The binder covers one face of a helix in its target, a DRBM domain-containing protein from the crustacean group Pleocyemata, and extends onto neighbouring strands and a loop near the end of the chain.

Target sequence: MKAESNFPFQSTEPVKVPNPAKQVPEGAASMHPVMVLHQMKPGLLYNTNQTTRDNKSFFTVTADIDGKEFSGKGTNVKKAKFFLANTAILGLYGVESTFEISA

The binder is a nanobody, numbered sequentially rather than by an antibody scheme.

Starting sequence: QVQLQESGGGLVQAGGSLRLSCAASGSIDYIYRMGWYRQAPGKQRELVAVIDSGVIYYADSVKGRFTISRDNAKNTVYLQMDSLRPEDTAVYYCNAILYEDPYKRYWGQGTQVTVSS

Co-folded model of the target and the binder:
């Protein structure tokens, strides 16, 4: 049969060192989304692109996570990363963030 | 600033369908995320479905029965609710987050959905 290139996939033992310590943190919905993402994916690399239009800077941040590309856009890099992380933790971990900057 | 207007709620028999709509209007530059939440009497508000540019997410209790979709040109989000059950009875709220302020959530006034046996 062919299919051997496959990215075989078949270890009878699925234990390539899953990351048990990378469980979603308790209370993740109330944590800053970038912190949640960092705990789940330490060392994540971001790509940043800046566009200027009408005297205003806009930033797009992207990252590849588990084979998927996520992006965020904002008026500064911090907001763009927030949106990227907010989308990623929802899509990857089912965390709908309610984080607010405390008053 | 931004106002959310829900429509499409009502009374329906179990097994039936409803389609909710929520249109955002006002000073809108770009909507990052829209979603639907619901609150039944005596219960906490719960997430139903959320859509943004990278993700669609459903609560487990509605997966396979509800479908969220979005028309970015109209700043409108929809929730198609099929195979409705009495447990889906609640006030459904539309929610939006704009890219200008990630920490501010906009809410509609809610629309009642009642599913009778």
């Amino acid at each position: 049969m062919k299919a051997e290139s496959n990215f075989p996939f078949q270890s009878t033992e699925p234990v390539k060192v899953p990351n048990p310590a990378k469980q979603v943190p308790e209370g993740a919905a109330s944590m800053h989304p970038v912190m949640v993402l960092h705990q789940m994916k330490p060392g994540l690399l971001y790509n940043t692109n800046q566009t200027t239009r009408d005297n205003k800077s806009f930033f797009t941040v992207t990252a590849d996570i588990d084979g998927k590309e996520f992006s965020g856009k904002g008026t500064n890099v911090k907001k763009a990363k927030f949106f990227l992380a907010n989308t990623a933790i929802l899509g990857l971990y089912g965390v709908e963030s309610t984080f607010e900057i405390s008053a | 600033q931004v106002q959310l207007q829900e429509s499409g709620g009502g009374l329906v028999q179990a097994g039936g369908s409803l389609r909710l709509s929520c249109a955002a209007s006002g000073s809108i530059d770009y909507i990052y995320r829209m979603g639907w939440y619901r609150q039944a009497p005596g219960k906490q508000r719960e997430l139903v479905a959320v859509i943004d540019s990278g993700v669609i997410y459903y609560a487990d209790s509605v997966k396979g029965r509800f479908t969220i979709s979005r028309d970015n040109a109209k700043n409108t989000v929809y929730l198609q609710m099929d195979s409705l059950r009495p447990e889906d009875t609640a006030v459904y709220y539309c929610n939006a987050i704009l890219y200008e302020d990630p920490y501010k959530r906009y809410w509609g006034q809610g629309t009642q959905v009642t599913v009778s046996s």

All structures here, and the effects of all mutations, are computed rather than measured. Each trial mutates the binder's best version so far, called the working design, and is compared with it.

## Trial 1: Y32->R

Binder Y32, in CDR1, rests on target F83 and N86 and hydrogen-bonds to the helix there and at T87. With Y32->R, predicted binding goes down. The variant has no reliable pose, so the cause is uncertain, but a long cation may fit poorly near target K73.

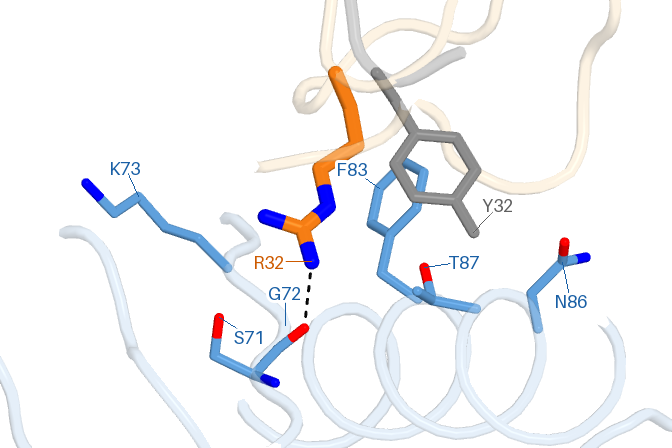
Y32->R near target K73, F83, N86 and T87, with the old side chain gray, the new one orange and target residues blue. In every panel, a dashed line is a polar contact in that particular model; the text goes by what most predictions agree on, which may be fewer bonds.

## Trial 2: Y32->D/Y57->F

Y32 changes again, together with CDR2's Y57, which lies against target L90 and G94. In a word, the prediction for Y32->D/Y57->F is better, and both mutations are carried forward.

F57 keeps the same neighbours without a hydroxyl. D32 gives up the tyrosine's hydrogen bonds but still touches target F83, which binder R33 and D52 now also reach. A smaller residue may let them close in, though neither mutation can be credited alone.

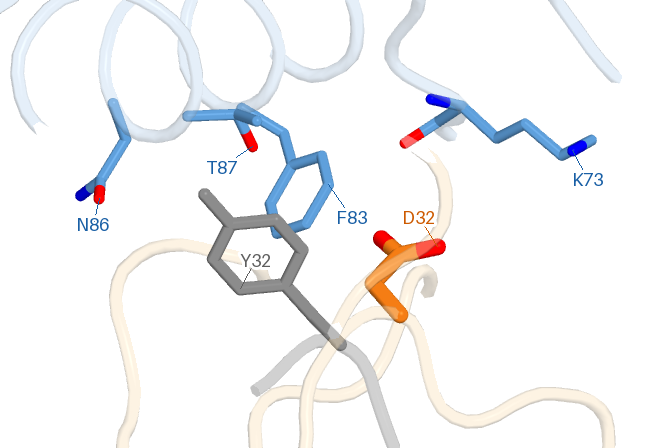
Y32->D beside target K73, F83, N86 and T87.

## Trial 3: Y103->F

Binder Y103, in CDR3, contacts target K79, F82 and I101. In this model, Y103->F appears to leave the nanobody worse at binding, with no dependable placement on the target. The tyrosine shows no hydrogen bond to the target, so its contacts do not explain the result.

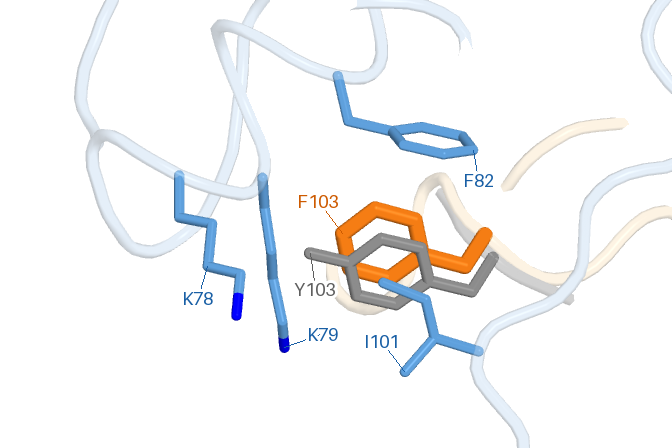
Y103->F among target K78, K79, F82 and I101.

## Trial 4: Y99->L/R105->G

In CDR3, Y99 lies across target F58, K73, G74 and T75, while R105 forms a salt bridge with target E96 and a hydrogen bond to the S97 backbone. There is reason to expect that Y99->L/R105->G makes binding much weaker. No convincing pose emerges. A broad ring and a charged anchor disappear together, and either loss could be responsible.

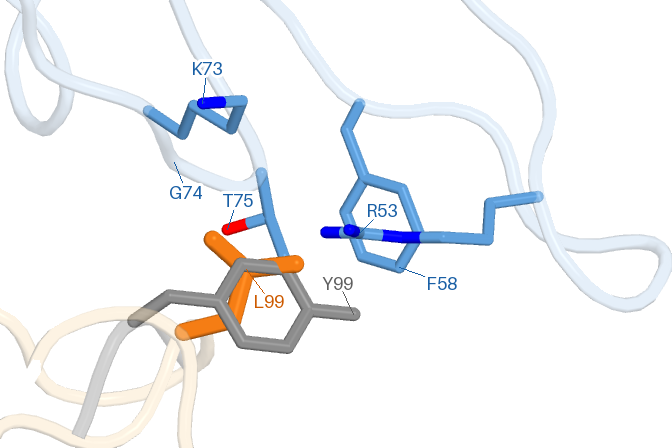
Y99->L near target F58, K73, G74 and T75.

## Trial 5: R105->S

Here only binder R105, the partner of target E96 and S97, changes. Judged against the working design, R105->S greatly diminishes predicted binding, and the pose is again uncertain. Serine has neither the reach nor the charge for a salt bridge. Losing that anchor could also account for the previous trial.

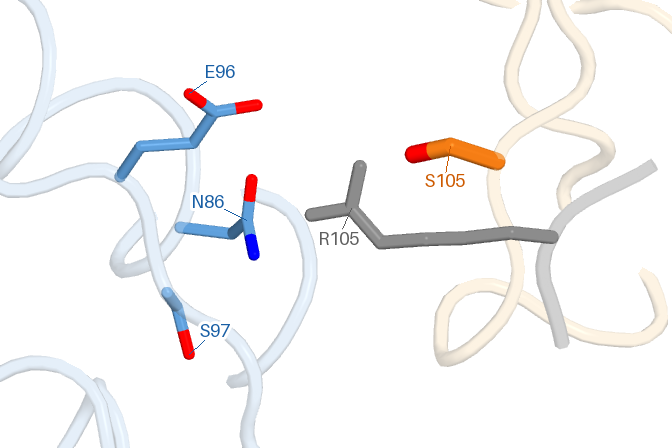
R105->S near target N86, E96 and S97.

## Trial 6: V55->N

Binder V55, in CDR2, nestles against target F70, T87 and G91. Computationally, V55->N compares very unfavorably with the working design and yields no trustworthy pose. This largely nonpolar patch probably offers an amide too few hydrogen bonds to replace those it makes with water.

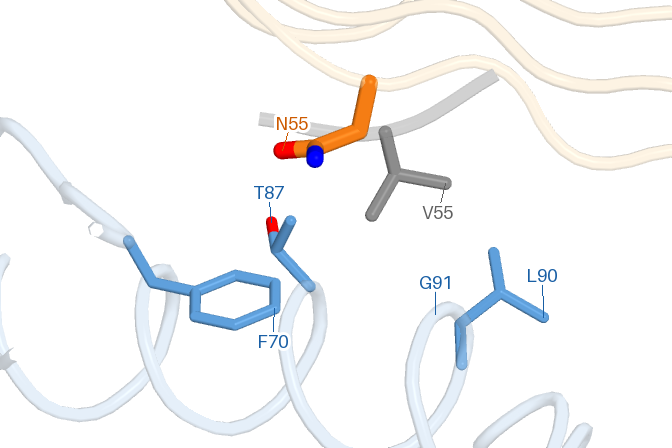
V55->N laid onto the earlier design's pose, near target F70, T87, L90 and G91.

## Trial 7: D32->Y/Y99->F

Binder D32 touches target F83, and Y99 covers target F58 and K73 through T75. With D32->Y/Y99->F, modelled binding falls.

F99 retains the tyrosine's contacts, and Y32 regains hydrogen bonds to the helix, but binder R33 and D52 lose touch with target F83. That reversal of trial 2 suggests crowding at position 32, although the missing hydroxyl at 99 may contribute.

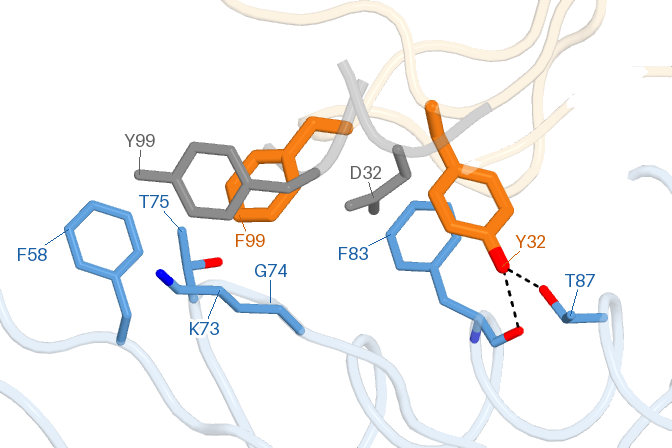
D32->Y/Y99->F with target F58, K73, G74, T75, F83 and T87.

## Trial 8: D52->S/P102->L

CDR2's D52 touches target F83 and hydrogen-bonds to T87, while CDR3's P102 sits against target K79, F82 and F83. The one-word forecast for D52->S/P102->L is worse. The model cannot place this variant with confidence. Serine may fall short of T87, or leucine may reshape CDR3, and the pair cannot be separated here.

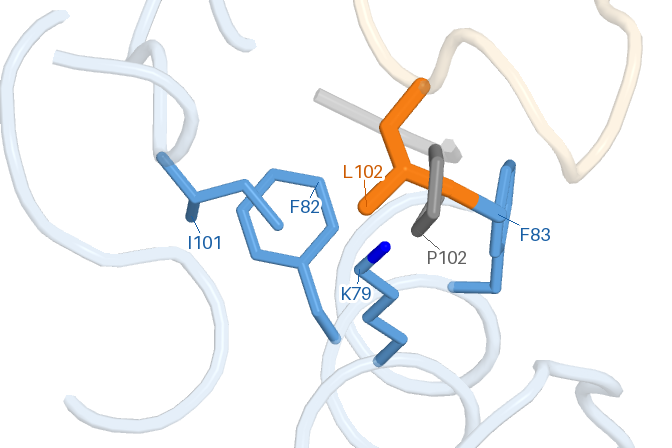
P102->L near target K79, F82, F83 and I101.

## Trial 9: P102->A

This time binder P102 changes alone, at its seat on target K79, F82 and F83. In the model, P102->A leaves the nanobody a poorer binder.

Of those three, alanine reaches only F83. Binder Y99 gains hydrogen bonds to the target backbone and binder D101 a salt bridge to target K79, yet these do not compensate. Proline's snug fit and backbone rigidity seem to matter more.

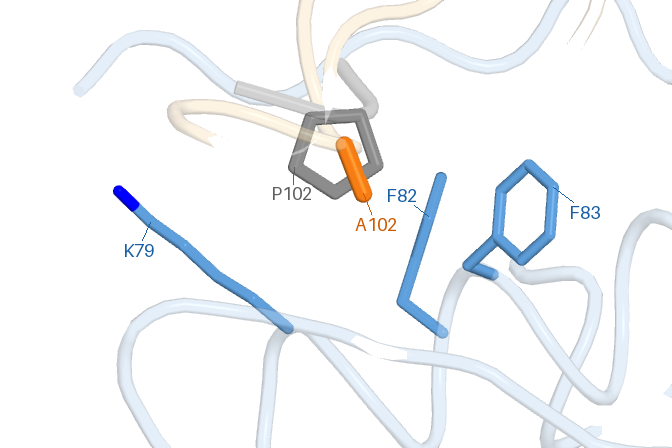
P102->A beside target K79, F82 and F83.

## Trial 10: P102->R

Arginine now replaces the same proline against target K79, F82 and F83. P102->R is expected to weaken binding sharply, and no pose is well supported. Besides giving up the ring, it brings bulk and positive charge close to target K79, which may explain why it fares worse than alanine.

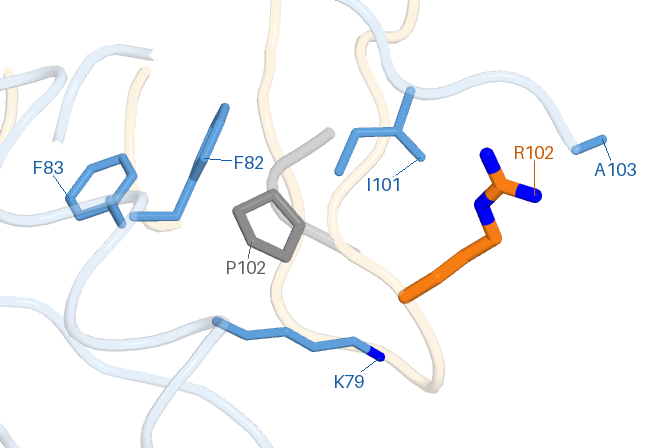
P102->R laid onto the earlier design's pose, near target K79, F82, F83 and I101.

## Trial 11: G54->T

Binder G54, in CDR2, only grazes target F70. Relative to the working design, G54->T confers a large improvement in predicted binding and is carried forward.

T54 lies against target F70 and S71 and makes a backbone hydrogen bond with K68. Elsewhere, binder D29 gains a salt bridge to target K56, while P102 leaves target F83. Threonine probably fills unused space along the strand and helps the nanobody settle against the sheet.

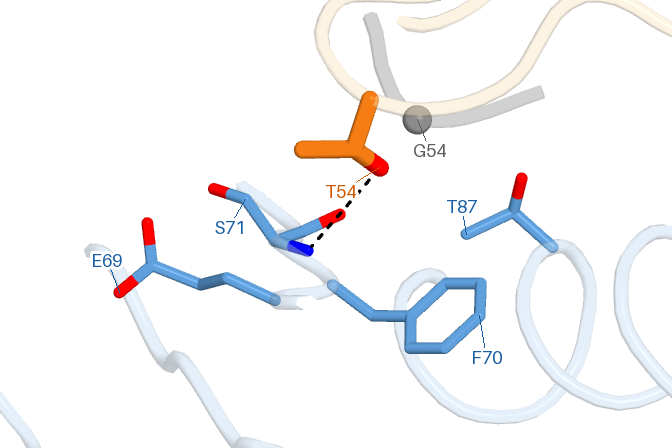
G54->T beside target E69, F70, S71 and T87.

## Trial 12: D32->N

In the new working design, D32 touches target K73 and F83 and hydrogen-bonds to the K73 backbone. Computationally, D32->N binds more favorably, and it is kept.

N32 retains the hydrogen bond and the F83 contact, so the contacts alone do not explain the gain. A neutral amide of similar size may be cheaper to bury beside an aromatic ring.

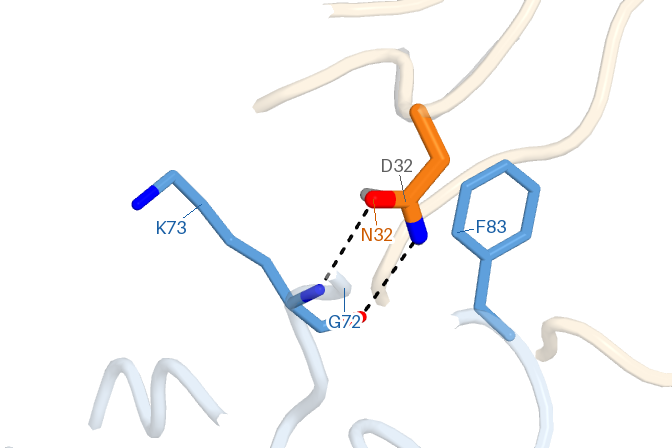
D32->N beside target G72, K73 and F83.

## Trial 13: R33->M

Binder R33, in CDR1, leans on target F83 and hydrogen-bonds to N86. With R33->M, predicted binding drops.

Methionine keeps the F83 contact but loses the hydrogen bond, and binder R105 loses its own to target S97. New contacts with target T87 and L90 do not make up for this, suggesting that arginine's polar tip is useful.

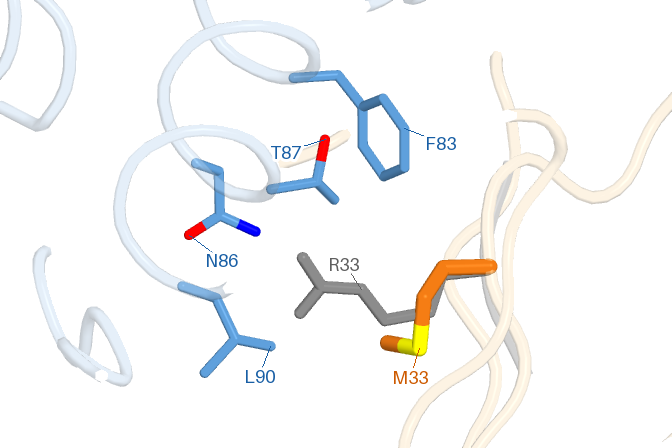
R33->M near target F83, N86, T87 and L90.

## Trial 14: D52->E

Binder D52 still touches target F83 and hydrogen-bonds to T87. Summed up briefly, the prediction for D52->E is far worse.

Glutamate preserves both interactions, but binder T54 loses target E69 and S71, and V55 loses target G91. The extra methylene probably levers CDR2 away from the surface.

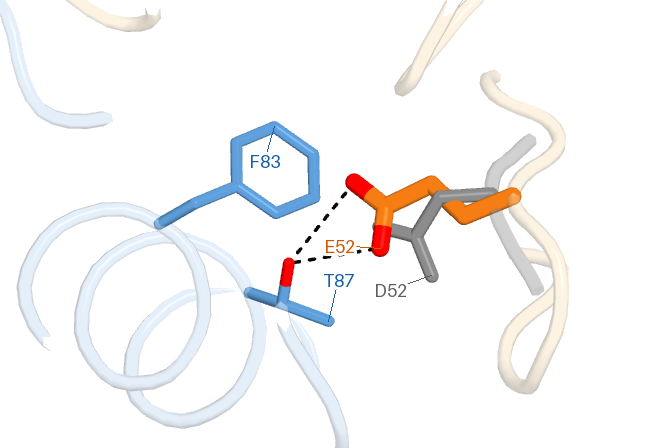
D52->E beside target F83 and T87.

## Trial 15: D52->M/Y103->R

These mutations replace binder D52, on target F83 and T87, and Y103, on target K79, F82 and I101. In this model, D52->M/Y103->R appears to leave the nanobody far worse at binding.

The pose shifts. M52 touches T87 without a hydrogen bond, R103 trades K79 and F82 for target E100 and a bond to the I101 backbone, and binder D29 and Y30 lose the sheet. Either mutation could drive this rearrangement.

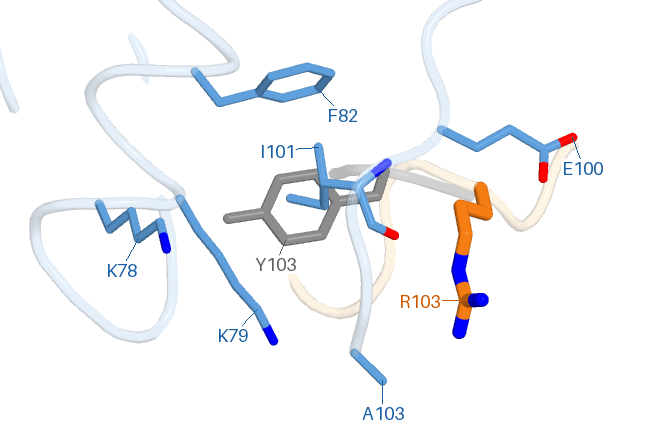
Y103->R near target K79, F82, E100 and I101.

## Trial 16: Y103->L

Binder Y103 changes alone at its site on target K79, F82 and I101. There is reason to expect that Y103->L makes binding neither stronger nor weaker, and the working design keeps its tyrosine.

Leucine holds target F82 and I101 and exchanges K79 for target F99. Neither ring nor hydroxyl seems essential, which leaves phenylalanine's poorer showing unexplained.

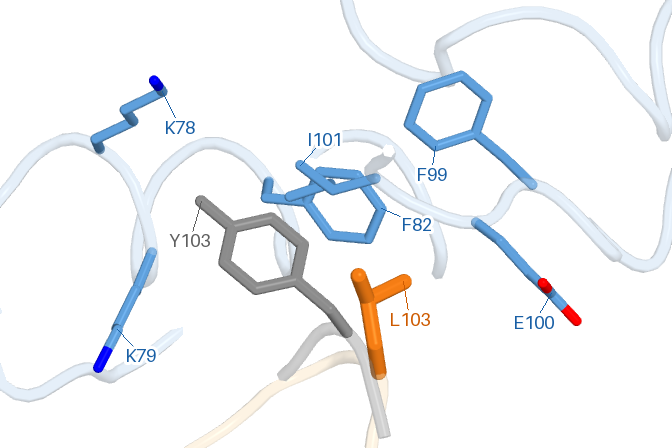
Y103->L among target K79, F82, F99 and I101.

## Trial 17: N32->W/Y99->N

Binder N32 touches target F83 and bonds to the K73 backbone, while Y99 spans target F58 and K73 through T75. Against the working design, N32->W/Y99->N greatly reduces predicted binding.

W32 lies on target F83 and N86. N99 takes over the K73 backbone bond but abandons F58, G74 and T75, and binder D29 and Y30 lose their sheet contacts. Swapping the large and small side chains probably spoils the fit, though neither can be blamed alone.

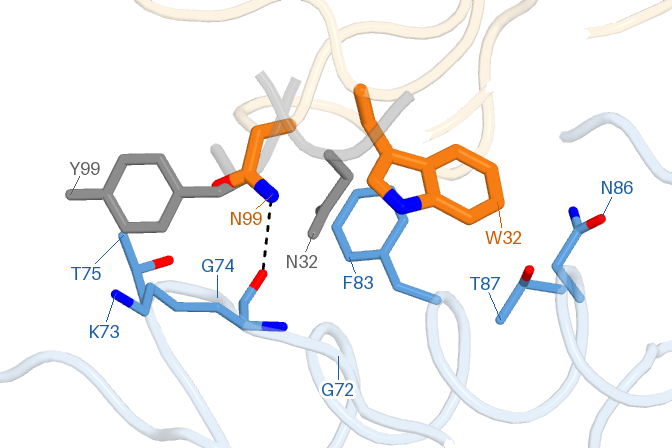
N32->W/Y99->N with target K73, G74, T75, F83 and N86.

## What this target wants

The best design overall comes from trial 12 and carries Y32->N/G54->T/Y57->F. It is predicted to bind far better than the start, with a confidently modelled interface.

Final sequence: QVQLQESGGGLVQAGGSLRLSCAASGSIDYINRMGWYRQAPGKQRELVAVIDSTVIFYADSVKGRFTISRDNAKNTVYLQMDSLRPEDTAVYYCNAILYEDPYKRYWGQGTQVTVSS

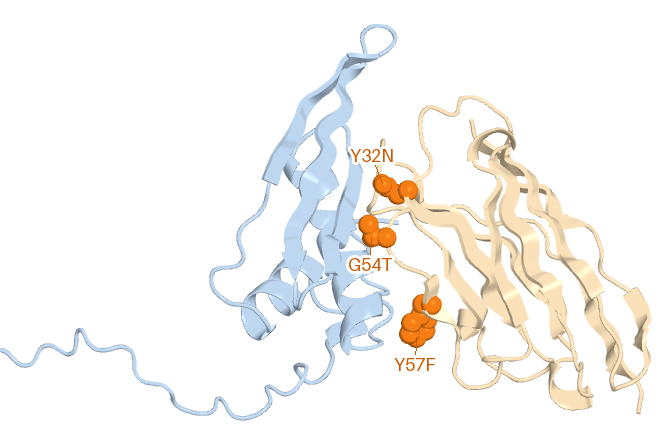
The final complex, with the target pale blue, the binder pale orange and side chains that differ from the start as orange spheres.

Around target F83, the predictions favor a small, neutral, polar residue at binder position 32, arginine at 33 to reach target N86, and a short aspartate at 52 to bond with target T87. In CDR2 they also favor threonine at 54 against the target's strand and nonpolar valine at 55. Phenylalanine serves at 57, though it is never tested alone.

In CDR3 they favor proline at 102 and arginine at 105 for the salt bridge to target E96. Position 103 accepts tyrosine or leucine against target F82 and I101. Tyrosine remains the choice at 99, although every replacement comes paired with another mutation.

The predictions argue against bulk at 32, a longer side chain at 52, an amide at 55, phenylalanine at 103, and giving up P102 or R105. A new hydrogen bond or salt bridge is no guarantee of progress if it costs the close fit of neighbouring residues.